# Editing a minibinder against an OmpA family protein

The target is an OmpA family protein from Pseudomonadota.

Target sequence: MRNNLKQSFPELPVDVIPEEGTLRFQGEGLFTSNSYTLSDDKRKIVEALAKTLDSLLPCYTFSQSVGWNKSCNPSFAIIEAVQIEGHTDSKGDDVYNLNLSTNRAITTFTSMLAAAPDLVAHFNMRSQPVLSVAGYGKMRPVKPNDTPQNMAMNRRIDLRIIMHTPANAAEIEDIRKRLFEPLRKSTL

Starting binder: MNFFEKFVEALEEEEEKVKKKFKEETSDSDDDPEYYYELIRYVIFFELFFVIAKELFPKKDDSE

Structure prediction before any mutation:
């Protein structure tokens, strides 16, 4: 599958990198320089993203309501984790950038949860919520910090989706049964 | 057709292509699970991308 979105809409501050399992907000796509506060326009974006994610996750997770169907998930794939990652360029010291990136990820998370409270009720194979946050400061550059353009690519919020890898075909059958009958397990 | 209408039409066309390819490519899910996982993530991220784009390019006034 080709990523035609990059070719068709190059001016958007968001990129999809499916081979890395990442949706990426670059530069000042969500936050302005040295800030971890969302403006009203960016908050509306995060709110719409949160509501859409909340509607999609039940097909690939264990939730209180049955969300799986054959149209969206014919092979019974399960999400292991959805992580909101904060990243900075190399300007400033390590502790400053670690705090900034972490607070940006937290602000994104709390804004998403305010719009869609059930986001923390989608569970992986180990009954853990899939949604989490991490801040990496400047420690995970995707480009050298040698030009303004490359530094802007390093200033980002990544939404990563990590899939559970089944150990064998028998596990896939067990997943199928769990996805089809979640109400029968509510006796706990 | 203005920029927003062309943009929305292009997104809808791409969404249909992705969904069609997803159904065609997953009819034999045992061949390549990593390719299937990439397709699933792409579909999820495309829906998120579409929602983000609509918030960036609002089209209608809702005056009554």
């Amino acid at each position: 599958m080709r990523n035609n979105l990059k070719q068709s809409f190059p001016e958007l501050p968001v990129d999809v990198i499916p081979e890395e399992g990442t949706l990426r907000f670059q530069g000042e796509g969500l936050f302005t320089s040295n800030s971890y506060t969302l403006s009203d326009d960016k908050r509306k974006i995060v709110e719409a993203l949160a509501k859409t994610l909340d509607s999609l996750l039940p097909c690939y997770t264990f939730s209180q309501s049955v969300g799986w169907n054959k149209s969206c998930n014919p092979s019974f794939a399960i999400i292991e984790a959805v992580q909101i990652e904060g990243h900075t360029d190399s300007k400033g010291d390590d502790v400053y950038n670690l705090n900034l990136s972490t607070n940006r990820a937290i602000t994104t998370f709390t804004s998403m949860l305010a719009a869609a409270p059930d986001l923390v009720a989608h569970f992986n194979m180990r009954s853990q919520p899939v949604l989490s946050v991490a801040g990496y400061g400047k420690m995970r550059p995707v480009k050298p910090n040698d030009t303004p353009q490359n530094m802007a690519m390093n200033r980002r919020i990544d939404l990563r989706i990590i899939m559970h890898t089944p150990a064998n075909a028998a596990e896939i059958e067990d997943i199928r049964k769990r996805l089809f009958e979640p109400l029968r397990k509510s006796t706990l | 057709m203005n920029f927003f209408e062309k943009f929305v039409e292009a997104l809808e066309e791409e969404e249909e292509k992705v969904k069609k390819k997803f159904k065609e490519e997953t009819s034999d899910s045992d061949d390549d699970p990593e390719y299937y996982y990439e397709l699933i993530r792409y579909v999820i991220f495309f829906e998120l991308f579409f929602v983000i784009a609509k918030e960036l390019f609002p089209k209608k006034d809702d005056s009554e």

All structures and changes in binding described here are computed predictions, and none has been checked by experiment.

## 1. Glu47 to Gln, Leu48 to Glu

In the binder's second helix, Glu47 touches target Leu56, and Leu48 lies against target Leu23, Thr52 and Leu53. The edits are predicted to weaken binding, and the mutant has no reliable placement. Burying a carboxylate among leucines is a plausible cause.

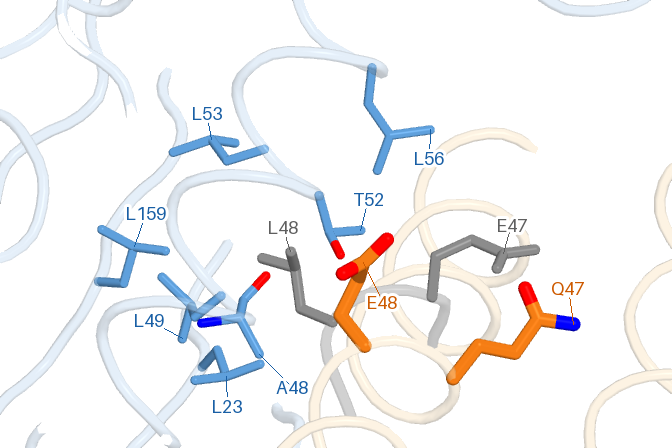
Leu48 to Glu and Glu47 to Gln, overlaid on the parent's pose near target Leu23, Thr52 and Leu56, with old side chains gray, new ones orange and target residues blue. These views use one predicted model apiece and draw its polar contacts as dashes; the description keeps to bonds found in a majority of the models.

## 2. Phe22 to Trp, Glu38 to Arg

Phe22, in the first helix, rests on target Cys72 and Pro74, while Glu38 touches target Pro18 near the like-charged Glu19. This mutant is less likely to bind, by the model. Arginine could relieve the repulsion, but with no trustworthy pose, neither edit can be judged separately.

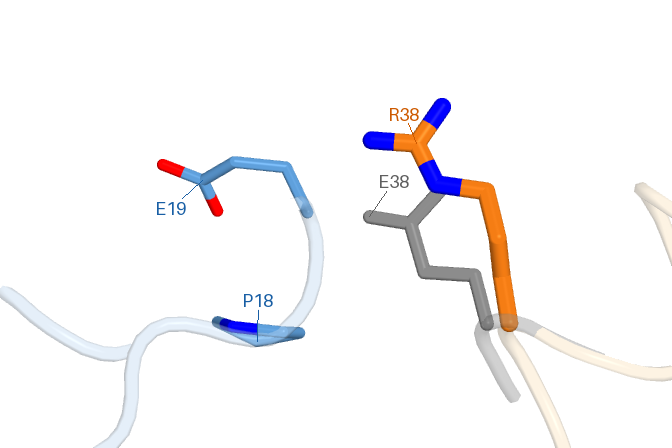
Glu38 to Arg beside target Pro18 and Glu19.

## 3. Arg41 to His, Ile44 to Phe, Glu55 to Gln

Along the second helix, Arg41 meets target Gly21, Ile161 and Met163, Ile44 meets target Tyr60 and Ile161, and Glu55 meets target Ile45 and Ala48. The result is a predicted loss, with an uncertain binding mode. Two rigid rings may fit poorly around target Ile161.

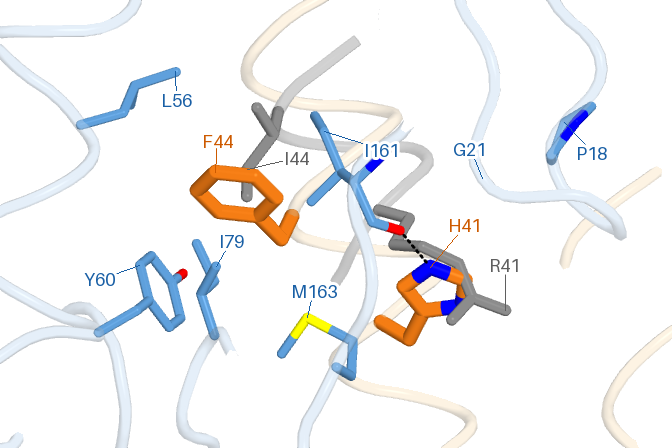
Arg41 to His and Ile44 to Phe near target Gly21, Tyr60 and Ile161.

## 4. Phe22 to Arg, Arg41 to Asp

These edits replace the ring on target Cys72 and Pro74 and the long side chain reaching target Ile161 and Met163. Predicted affinity is lower, and no dependable pose emerges. Aspartate may be too short, and its charge may suit neither that nonpolar surface nor the nearby target Glu19.

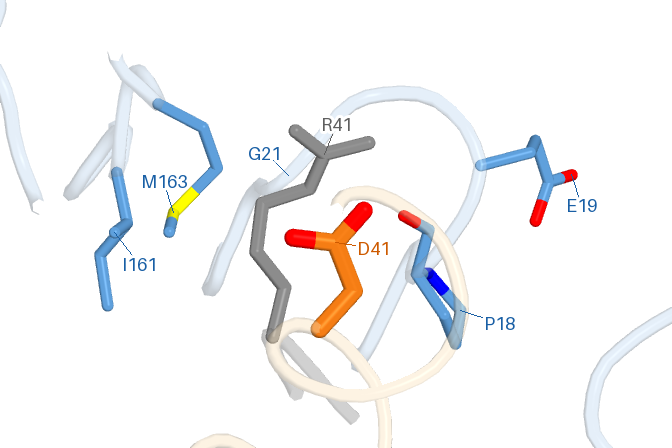
Arg41 to Asp near target Glu19, Gly21, Ile161 and Met163.

## 5. Ala10 to Thr, Glu47 to Asn

Ala10 has no consistent target partner, and Glu47 touches target Leu56. Predicted binding is essentially unchanged, so the parent sequence is kept. Thr10 reaches target Leu5 and Phe9 and Asn47 holds Leu56, but binder Tyr36 loses its hydrogen bond to the target's Ser75 backbone. The charge at position 47 seems dispensable, which points toward Glu48 as the first mutant's problem.

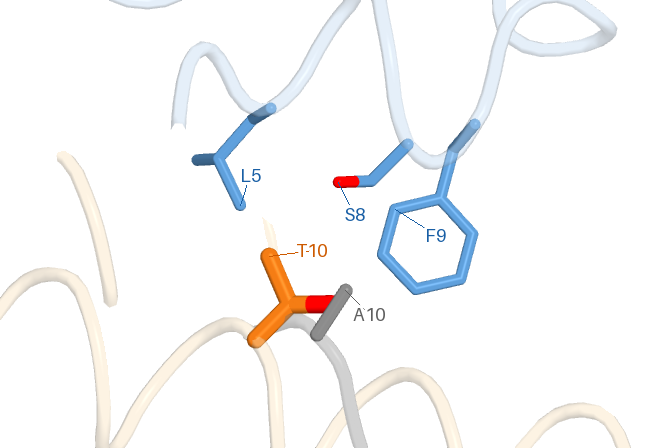
Ala10 to Thr near target Leu5, Ser8 and Phe9, with the parent overlaid on the mutant's pose.

## 6. Ile40 to Asp, Arg41 to Ser, Ala53 to Phe

Ile40 leans on target Tyr60, Arg41 spans target Gly21, Ile161 and Met163, and Ala53 grazes target Leu12. The mutant ranks lower and cannot be placed with confidence. Short polar residues at 40 and 41 probably give up useful packing, though the bulk at 53 could also contribute.

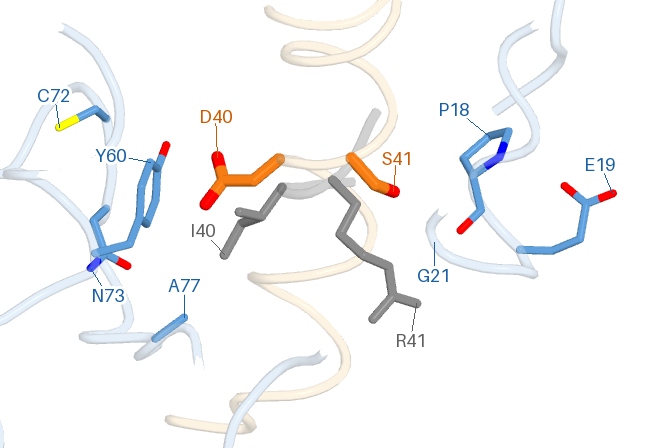
Ile40 to Asp and Arg41 to Ser, overlaid on the parent's pose near target Glu19, Gly21 and Tyr60.

## 7. Phe45 to Leu, Phe57 to Leu

Phe45 sits against target strand residues Val16, Gly21, Thr22, Leu23 and Ile161. Phe57, in the loop after the second helix, touches target Leu12. The pair is predicted to strengthen binding and becomes the parent sequence. Leu45 keeps the same partners, while Leu57 makes no lasting contact. A smaller residue at 45 may let the helix settle more comfortably, although the contacts alone do not explain the gain.

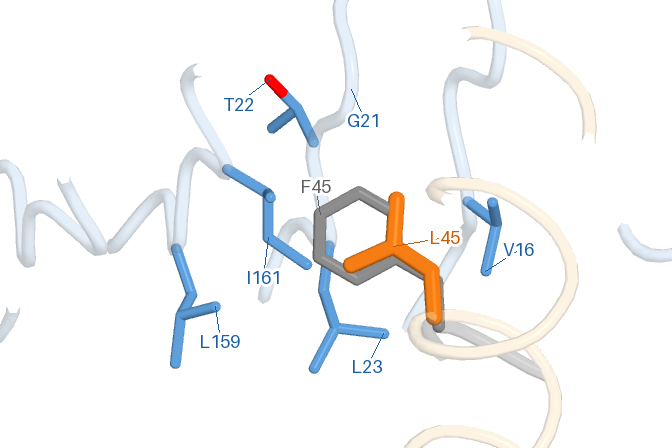
Phe45 to Leu among target Val16, Gly21, Leu23 and Ile161.

## 8. Phe3 to Arg, Lys17 to Arg, Lys19 to His

In the first helix, Phe3 only brushes target Glu11, and neither lysine has a regular partner. This mutant is more likely to bind, by the model, and all three edits carry forward. Arg3 lies against target Phe9 and forms a salt bridge with Glu11. Arg17 just reaches target Arg2 and Asn4, and His19 stays free. The new charge pair is the most apparent explanation, though it is not tested alone.

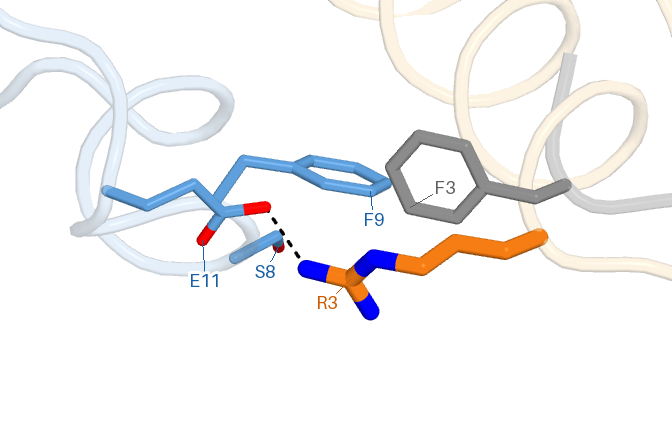
Phe3 to Arg beside target Ser8, Phe9 and Glu11.

## 9. Phe49 to His, Val51 to Gly

Phe49 covers a largely hydrophobic target patch of Leu5, Leu12, Val14, Asp15, Val16 and Leu23. Val51 touches target Ala48 and Thr52. Predicted affinity falls. His49 contacts only target Phe9 and Val16, and Gly51 scarcely reaches Thr52. Both edits remove nonpolar surface, and glycine may also loosen the helix.

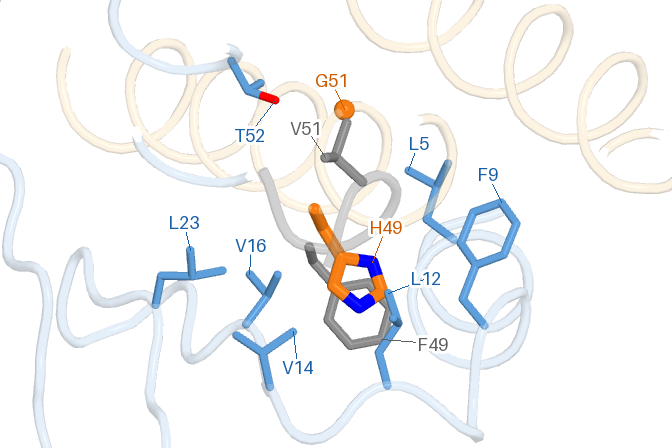
Phe49 to His and Val51 to Gly near target Leu12, Val16, Leu23 and Thr52.

## 10. Phe4 to Ile, Arg41 to Val, Lys59 to Gln

Phe4 and Lys59 have no persistent contacts. Arg41 now supplements its packing with a hydrogen bond to the target's Ile161 backbone. The model predicts weaker binding. Ile4 picks up target Phe9, Gln59 stays free, and Val41 still touches target Gly21, Ile161 and Met163. Valine's side chain cannot donate the hydrogen bond, so packing alone may be insufficient here.

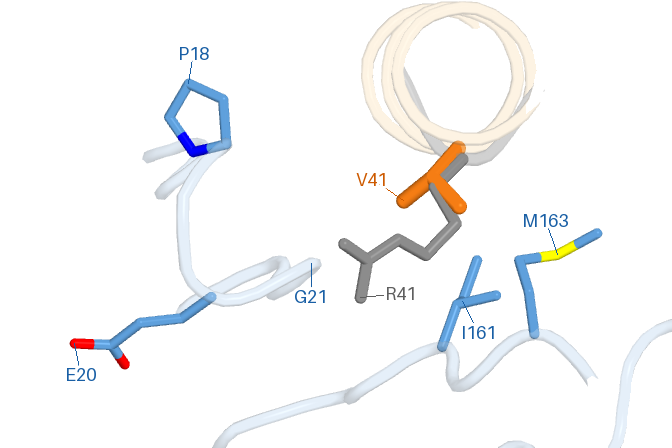
Arg41 to Val near target Glu20, Gly21, Ile161 and Met163.

## 11. Arg3 to Leu, Lys6 to Val, Phe7 to Val

Arg3 pairs with target Glu11, Lys6 skims target Phe9, and Phe7 nestles against target Leu5, Phe9 and Leu12. The mutant ranks below the parent sequence. Leu3 touches Phe9 but has no salt bridge, and Val7 hardly reaches Leu5. Val6's new contacts with target Ser8 and Phe9 apparently cannot replace the charge pair and the aromatic ring.

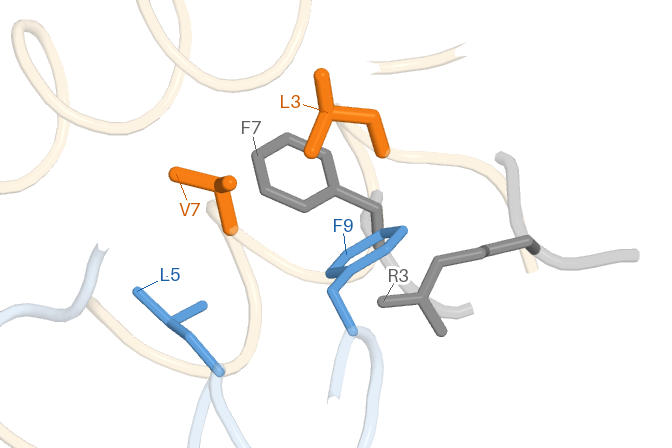
Phe7 to Val and Arg3 to Leu near target Leu5 and Phe9, with the parent overlaid on the mutant's pose.

## 12. Lys6 to Met, Ile44 to Leu, Leu45 to Ile

Lys6 is marginal to target Phe9, Ile44 bridges target Tyr60 and Ile161, and Leu45 faces the strands around target Gly21. The predicted loss is large. Met6 finds no partner, Leu44 loses Ile161, and Ile45 loses target Leu23. Leucine and isoleucine branch at different carbons, so the likely trouble is shape: a gap at 44, or crowding near the backbone at 45.

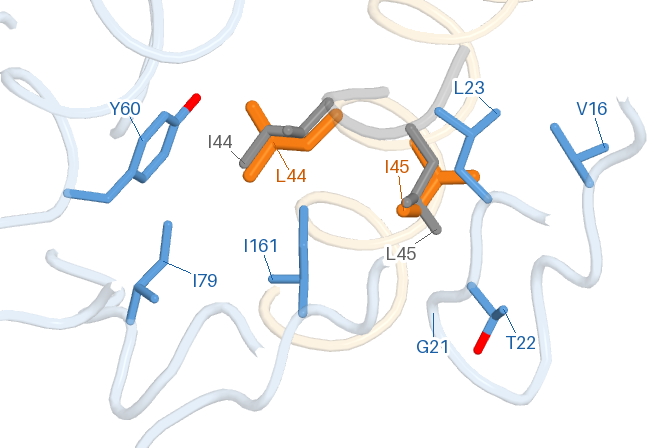
Leu45 to Ile and Ile44 to Leu near target Gly21, Leu23, Tyr60 and Ile161.

## 13. Leu45 to Ser, Phe46 to Trp

Leu45 contacts target Val16, Gly21, Thr22, Leu23 and Ile161, while Phe46 touches Val16 alone. The result is a predicted gain, and this mutant becomes the parent sequence. Ser45 touches only Gly21, Trp46 extends across target Val16 and Pro18, and binder Arg41 adds a hydrogen bond to the target's Glu20 backbone. A small residue beside a broad ring may fit this surface better, though their effects cannot be separated. Ser45 also lacks the Leu23 contact, so its loss is an unlikely explanation for the previous mutant.

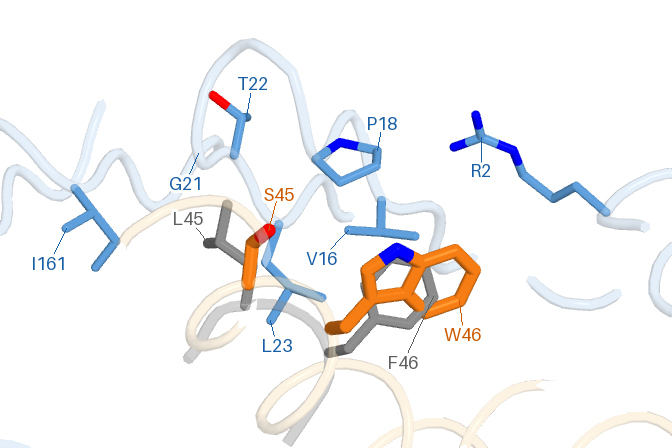
Leu45 to Ser and Phe46 to Trp near target Val16, Pro18 and Gly21.

## 14. Ile40 to Met, Arg41 to His

Ile40 lies on target Tyr60 and Met163, and Arg41 hydrogen-bonds to the backbone at target Glu20 and Ile161. Predicted affinity is much lower. Met40 keeps its partners and adds target Ala77. His41 retains much of the packing but trades arginine's hydrogen bonds for one to the target's Glu19 backbone. Histidine probably lacks the reach to link Glu20 and Ile161.

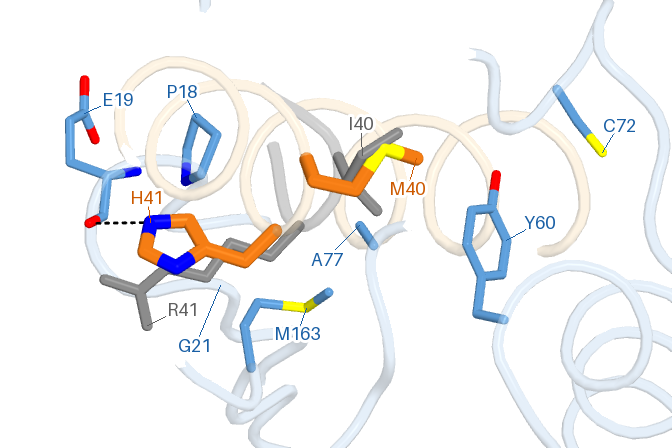
Arg41 to His and Ile40 to Met near target Glu19, Tyr60, Ala77 and Met163.

## 15. Ile40 to Thr, Phe49 to His

Ile40 contacts target Tyr60 and Met163, and Phe49 occupies the patch from target Leu5 and Leu12 to Leu23. The mutant is far less likely to bind, by the model. Thr40 keeps its partners and adds target Ala77, but His49 loses Leu5 and Leu12, as in mutant 9. Greater polarity at these hydrophobic sites is the probable cost.

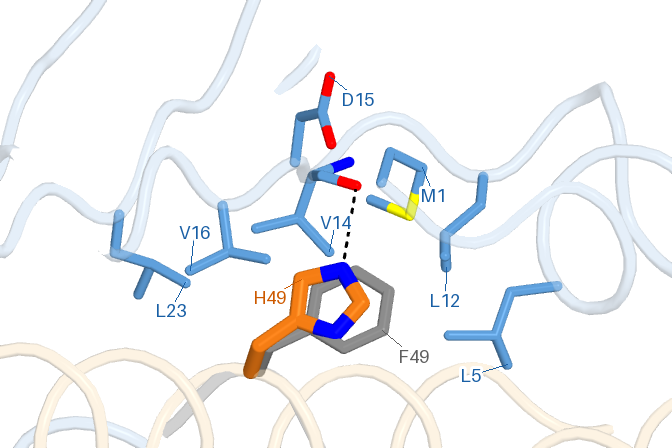
Phe49 to His among target Leu5, Leu12, Val14, Val16 and Leu23.

## 16. Asp30 to Asn, Ile52 to Val

Asp30, in the loop between the helices, has no regular partner. Ile52 sits among target Val14, Phe25, Ile45, Ala48 and Leu49. The mutant ranks about level with the parent sequence, which stays. Asn30 remains free and Val52 gives up only Ala48, suggesting that this pocket tolerates a slightly smaller hydrophobic residue.

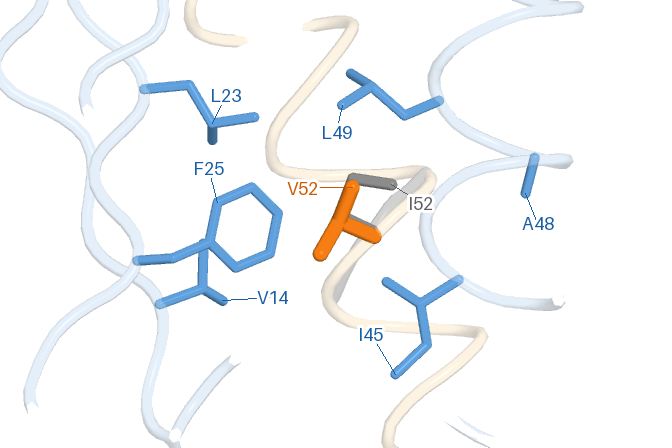
Ile52 to Val among target Val14, Phe25, Ile45 and Leu49.

## 17. Phe7 to Tyr, Leu11 to Lys

Phe7 contacts target Leu5, Phe9 and Leu12, and Leu11 also rests on Leu5. The edits are predicted to weaken binding greatly, leaving no credible pose. A hydroxyl and a positive charge probably disrupt this nonpolar cluster, though either could dominate.

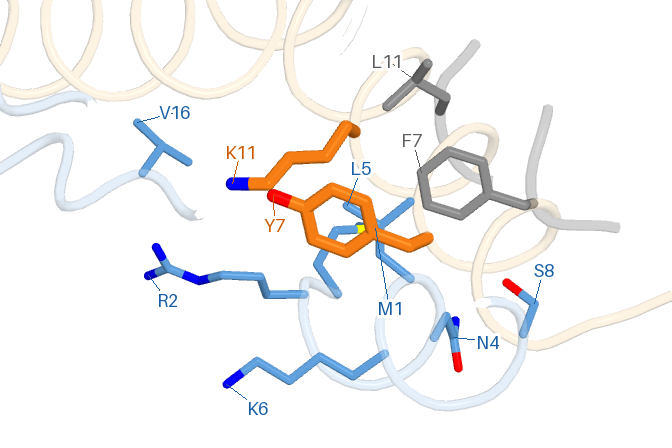
Phe7 to Tyr and Leu11 to Lys, overlaid on the parent's pose near target Arg2, Leu5 and Ser8.

## The best design and what the target wants

Mutant 13 is the best overall, with a confidently modelled interface and far higher predicted affinity than the start. It carries Arg3, Arg17, His19, Ser45, Trp46 and Leu57.

Final binder: MNRFEKFVEALEEEEERVHKKFKEETSDSDDDPEYYYELIRYVISWELFFVIAKELLPKKDDSE

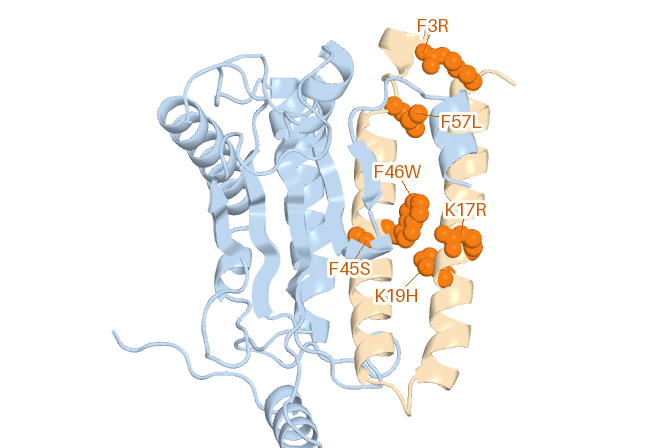
The final complex, with the target pale blue, the binder pale orange and side chains that differ from the start as orange spheres.

Because the edits come in groups, each preference is an inference. The predictions favor a mostly hydrophobic face on the binder's second helix: Ile40 and Ile44 against target Tyr60, Leu48 against target Leu53 and Leu56, Phe49 over target Leu12 and Val16, and isoleucine or valine at 52 beside target Phe25. They also favor a small residue at 45, facing target Gly21, paired with Trp46 over target Val16 and Pro18.

On the first helix, the predictions favor Phe7 and Leu11 against target Leu5, and Phe22 beside target Cys72. Well-placed arginines supply the main polar contacts. Arg3 pairs with target Glu11, and Arg41 hydrogen-bonds to the target backbone. Every mutant that replaces Arg41 ranks lower.

The edits to avoid, by these predictions, are shortening Arg41, reshaping Ile44, shrinking Phe7, and putting polar or charged groups at binder positions 7, 11, 40, 48 and 49.